Side-chain swaps in a minibinder against a bacterial inner membrane protein

The target is a bacterial inner membrane protein, or possibly one domain of it.

Target sequence: MFKIAIGGQLNKNEIQDCLIKYGAGKITSDIFTDMDAAMKVKNGSFDYYVGACQSGAGGALAMAYALIGRDKCATIANALAQPSEANISQLIDQGKKAFGFTNDRVENSVKALCTVLLAEK

Starting binder: SDEELDLTVPELEAVMRVLAGQSAELQRAFEGLERMSDEEFEQFLEKARNASGSMAQLARVMKAWRARN

All structures and effects on binding here are computed rather than measured, and may be mistaken.

Trial 1 makes the swaps M16F and Q57L in the starting binder, the first baseline. Met16 has no lasting target contact, while Gln57, in helix 2, rests against target Met35. The variant comes out behind in the prediction. It cannot be placed reliably on the target, so no contacts explain the loss.

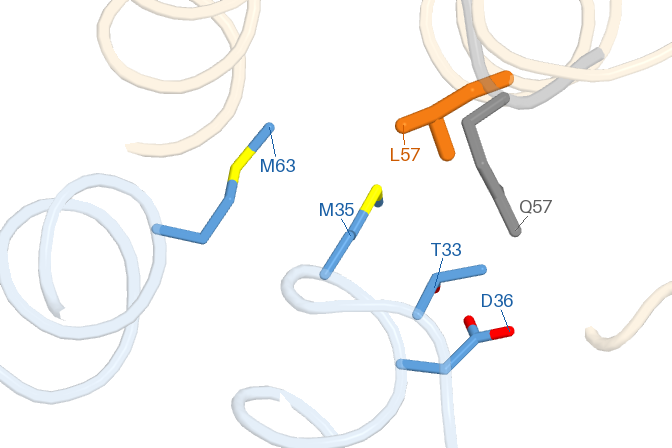
Q57L near target Thr33, Met35, Asp36 and Met63, with the old side chain gray, the new one orange and target residues blue. Throughout, dashed lines are the polar contacts of just the one model drawn; a bond that most other predictions lack is treated as absent in the text.

Trial 2 pairs Q57L with A64G. Gln57 touches target Met35, and Ala64 makes no steady contact. This pair ranks lower. Leu57 still meets Met35, but binder Arg60 loses its salt bridge to target Asp36, and target Met39 passes from binder Leu5 to Leu7. The lost bridge may be the cost, and glycine could also loosen the helix.

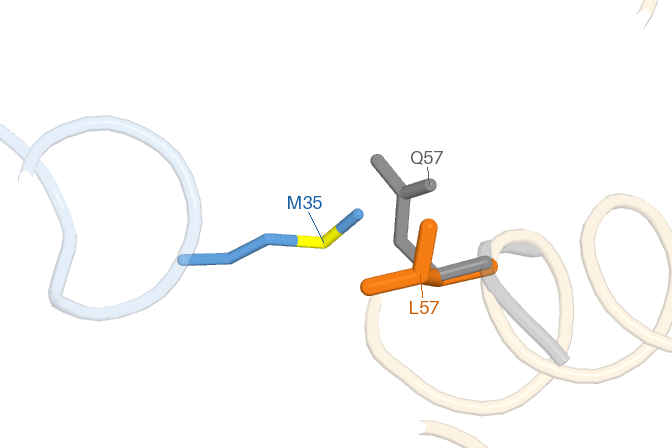
Q57L beside target Met35, with the old binder overlaid on the new pose.

Trial 3 combines V15L and Q57I. Val15, in helix 1, sits among target Met35, Met63 and Leu67, and Gln57 shares Met35. The result is far inferior by the score. No dependable binding mode emerges. Leucine may crowd this hydrophobic patch, though its effect cannot be separated from the isoleucine's.

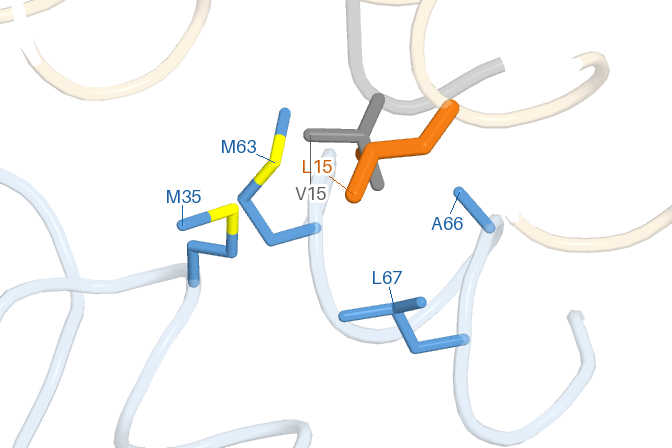
V15L among target Met35, Met63, Ala66 and Leu67.

Trial 4 introduces V18K and Q22K. Val18 lies against target Ala62 and Met63, and Gln22 grazes target Asp34. The change is predicted to destabilize the complex greatly. The binder's placement becomes uncertain, plausibly because Lys18 brings a charge onto a nonpolar surface.

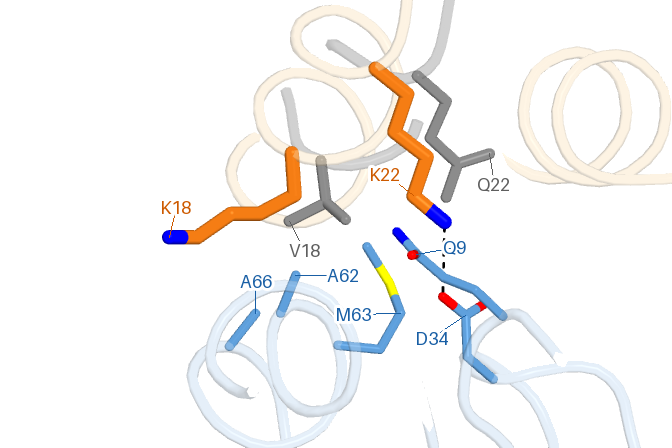
V18K and Q22K with target Gln9, Asp34, Ala62 and Met63.

Trial 5 tests E11G and A14E. Glu11 forms a salt bridge with target Lys42, and Ala14 just reaches target Ala66. The design falls far behind in the prediction. It has no trustworthy pose. Losing the bridge, putting glycine in a helix and setting a carboxylate beside alanine could all contribute.

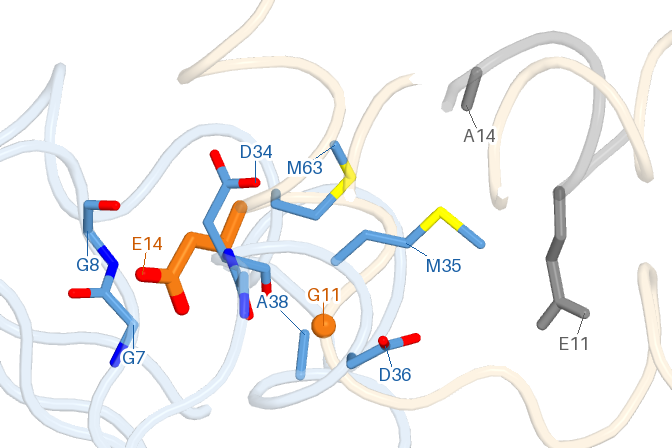
E11G and A14E overlaid on the baseline pose, with target residues including Asp34, Met35 and Met63.

Trial 6 applies V18M and Q22T, replacing the valine against target Ala62 and Met63 and the glutamine near target Asp34. The pair is computed to be strongly unfavorable. Its position on the target is unresolved. Methionine is nonpolar too, so shape may matter at position 18, unless Thr22 is responsible.

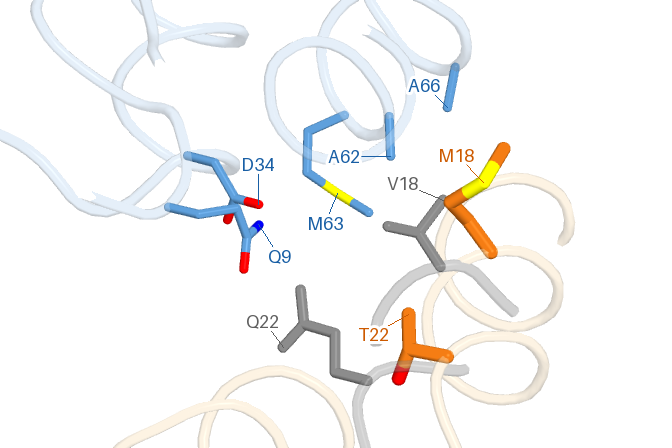
V18M and Q22T with target Gln9, Asp34, Ala62 and Met63.

Trial 7 makes E11K and Q57N, where Glu11 pairs with target Lys42 and Gln57 meets target Met35. The variant ranks far lower. No convincing complex forms in the model. A likely contributor is Lys11, which would turn attraction to Lys42 into repulsion.

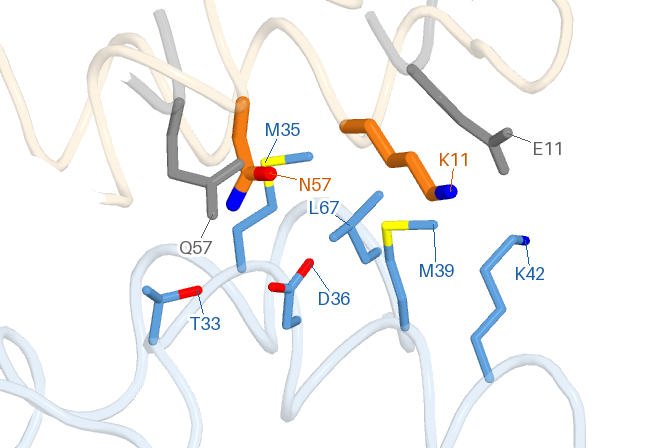
E11K and Q57N overlaid on the baseline pose, with target Met35, Asp36, Lys42 and Leu67.

Trial 8 joins Q57L to K63R. Gln57 leans on target Met35, while Lys63 has no regular partner. This design is inferior by the score. As in trial 2, Leu57 keeps Met35, binder Leu7 takes target Met39 from Leu5, and binder Arg60 loses target Asp36. The repetition points to the shared Q57L, although that swap is never tested alone.

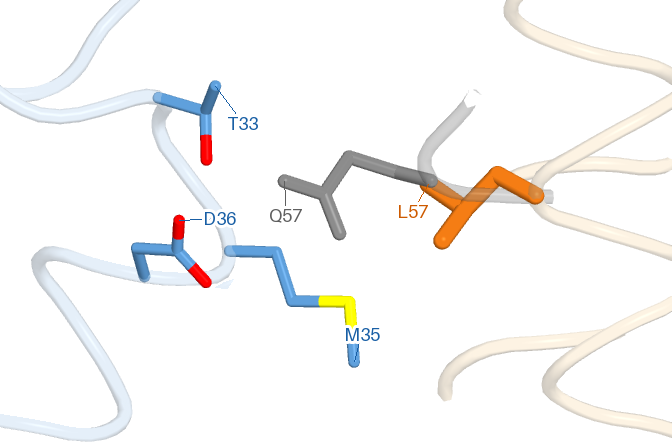
Q57L with target Thr33, Met35 and Asp36.

Trial 9 brings in L7D and L19F. Loop residue Leu7 contacts target Lys42 and Leu67, and Leu19 contacts target Met63. The prediction puts the variant far behind. Without a reliable pose the cause is uncertain, but aspartate would give up nonpolar contact with Leu67, and phenylalanine may be too bulky.

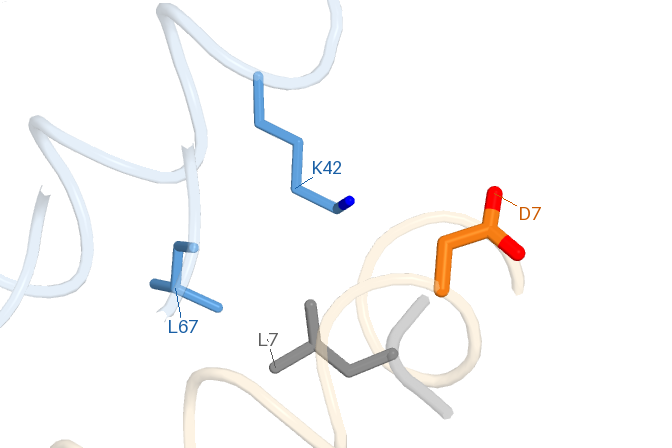
L7D overlaid on the baseline pose, beside target Lys42 and Leu67.

Trial 10 tests L5D and V61I. Leu5, in the loop, lies across target Met35 and Met39, and Val61, in helix 2, touches Met35. The variant comes out ahead in the prediction, and both swaps enter the baseline. Asp5 has no steady contact, while Ile61 keeps Met35. Binder Glu3 now reaches target Met39 and Lys40, although it also nears the like-charged Asp36. The gain may come from a repositioned loop or from isoleucine's extra bulk.

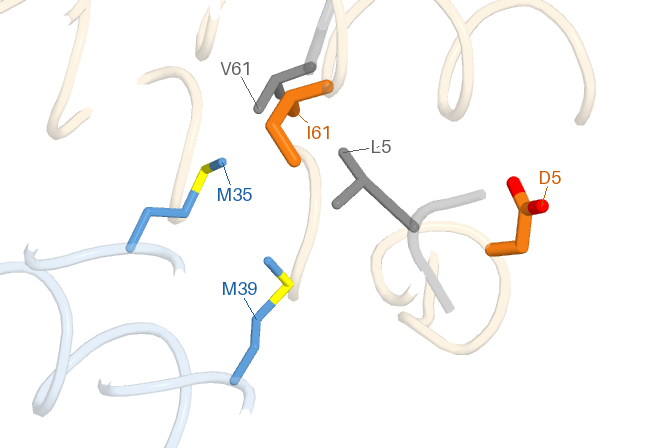
V61I and L5D with target Met35 and Met39.

Trial 11 makes L7Y and V18N in the new baseline. Leu7 touches target Lys42 and Leu67, and Val18 covers target Ala62 and Met63. These swaps are predicted to be strongly destabilizing. The model finds no secure placement. Asparagine is probably too polar for its patch, and tyrosine may not fit leucine's space.

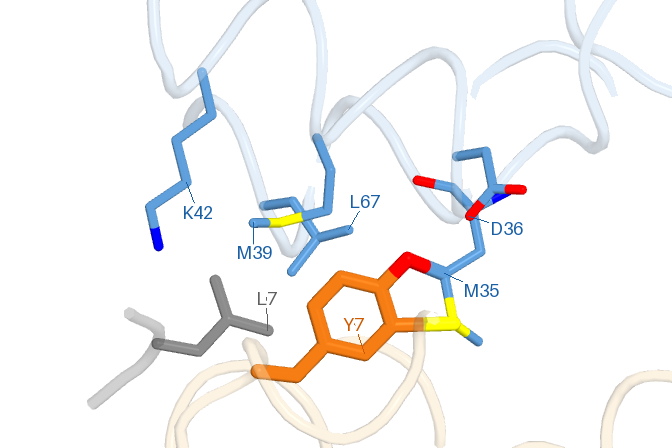
L7Y with target Met35, Met39, Lys42 and Leu67.

Trial 12 introduces E3W and L7W. Glu3 lies by target Asp36 and Met39, forms a salt bridge with Lys40 and hydrogen bonds to Asn43, while Leu7 meets target Lys42 and Leu67. By the score, the result is greatly inferior. The pose is again doubtful. Trp3 cannot keep the salt bridge, and two large rings may be hard to accommodate.

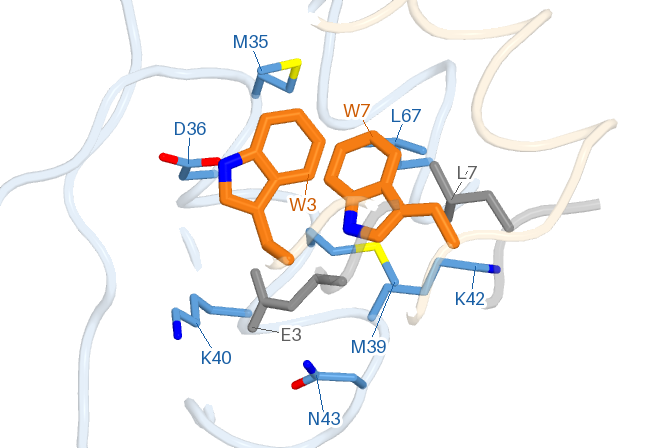
E3W and L7W with target Met39, Lys40, Lys42, Asn43 and Leu67.

Trial 13 combines E3D and V15L. Glu3 engages target Met39, Lys40 and Asn43, and Val15 nestles among target Met35, Met63 and Leu67. The design ranks lower. Asp3 keeps Met39 and the Lys40 bridge but loses the Asn43 hydrogen bond. Leu15 loses Met63, and binder Ala14 and Val18 part from target Ala66 and Ala62, respectively. The longer leucine may prop helix 1 away from the surface, which would also fit trial 3.

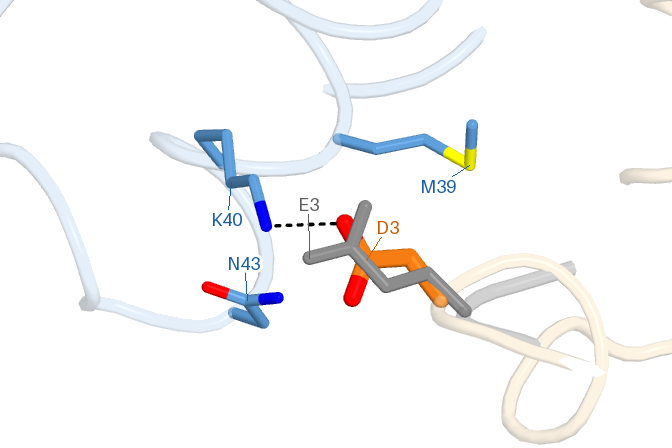
E3D with target Met39, Lys40 and Asn43.

Trial 14 applies V18M and Q57R. Val18 sits on target Ala62 and Met63, and Gln57 now touches target Thr33 as well as Met35. The combination is computed to be highly unfavorable. No credible pose is available to explain it. Every variant that replaces Val18 falls far behind, suggesting a need for a compact nonpolar side chain, though each also carries a second swap.

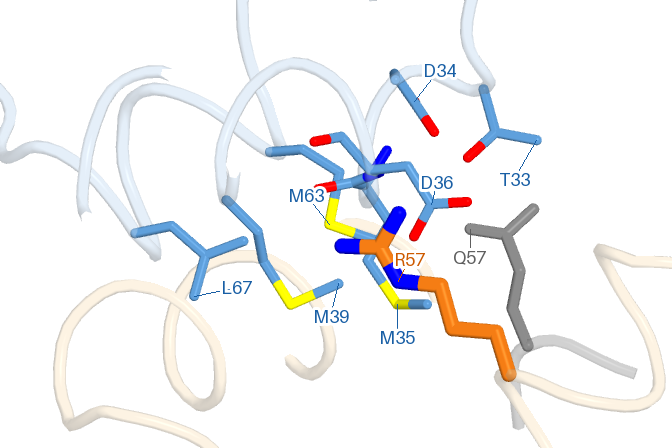
Q57R overlaid on the baseline pose, with target Thr33, Asp34, Met35 and Asp36.

Trial 15 makes L12M in helix 1 and G53E in helix 2. Neither old residue has a persistent target contact. The pair is predicted to stabilize the complex and joins the baseline. Met12 still lacks a steady partner and Glu53 only brushes target Thr33, but the binder shifts. Its Glu3 leaves target Asp36, Met39 and Lys40, while its Asp5 and Leu7 pick up Met39, with Asp5 now close to Asp36. The new side chains' own contacts do not explain the gain. Replacing glycine may steady helix 2.

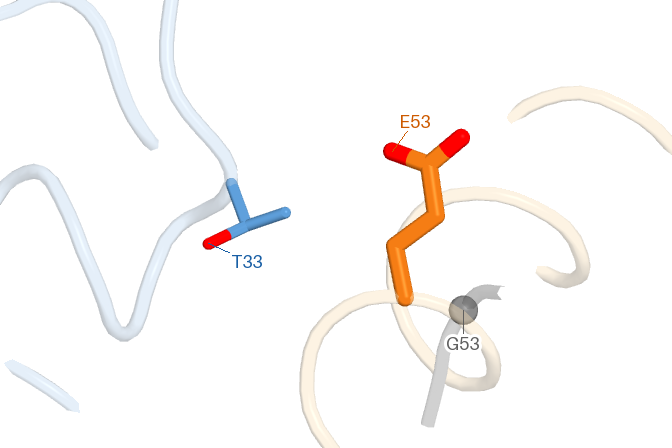
G53E beside target Thr33.

Trial 16 tests Q43Y and I61V. In the shifted pose, Gln43 touches target Leu10 and hydrogen bonds to target Gln54, and Ile61 rests on target Met39. The variant is superior by the score, and both swaps are kept. Tyr43 lies against Leu10 and Gln54 without the hydrogen bond. Val61 only skims target Met35 and Met39, and binder Ser54 loses its contact with Met35. The broad aromatic ring plausibly supplies the gain, but the return to valine could also contribute.

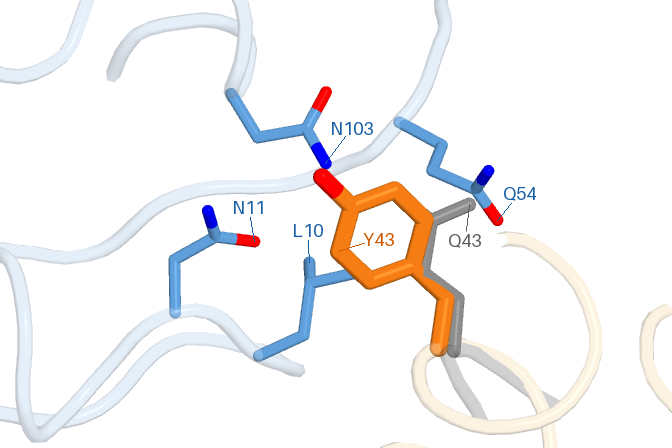
Q43Y with target Leu10, Asn11, Gln54 and Asn103.

This design is the best overall. It carries L5D, L12M, Q43Y and G53E, with Val61 restored. It ranks far higher than the start, and its interface is predicted with confidence.

Final binder: SDEEDDLTVPEMEAVMRVLAGQSAELQRAFEGLERMSDEEFEYFLEKARNASESMAQLARVMKAWRARN

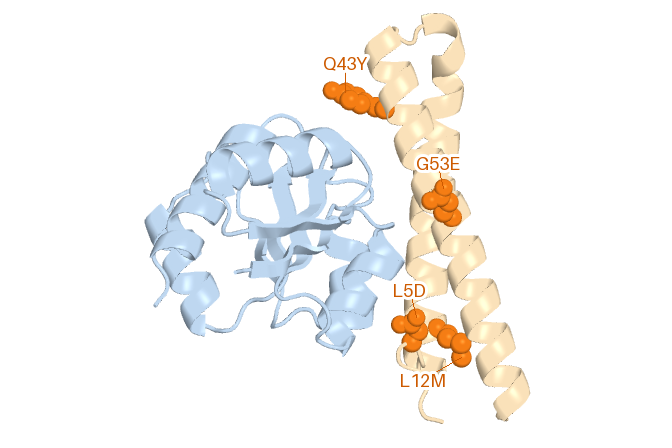
The final complex, with the target pale blue, the binder pale orange and side chains that differ from the start as orange spheres.

The predictions favor a binder that covers target Met35, Met39, Ala62, Met63, Ala66 and Leu67 with small to medium aliphatic side chains. Binder Leu7, Ala14, Val15, Val18, Leu19 and Leu58 do this, with valine apparently the best fit tried at 15 and 18. Beside that patch, they favor an acid at binder position 11 facing target Lys42, and glutamine at 57, which lies against target Met35 while hydrogen bonding to Thr33. In the final model, the polar binder residues Gln22, Asn50 and Ser54 hydrogen bond to target Asp34, and the aromatic Tyr43 joins Glu46 and Lys47 around target Leu10.

Since all swaps come in pairs, single-position preferences remain inferences. The predictions disfavor charged or aromatic residues at 7, loss of the acid at 11, extra length at 15, polar or longer side chains at 18, and replacement of Gln57. The predicted gains come from changes around the central contacts that leave those residues in place.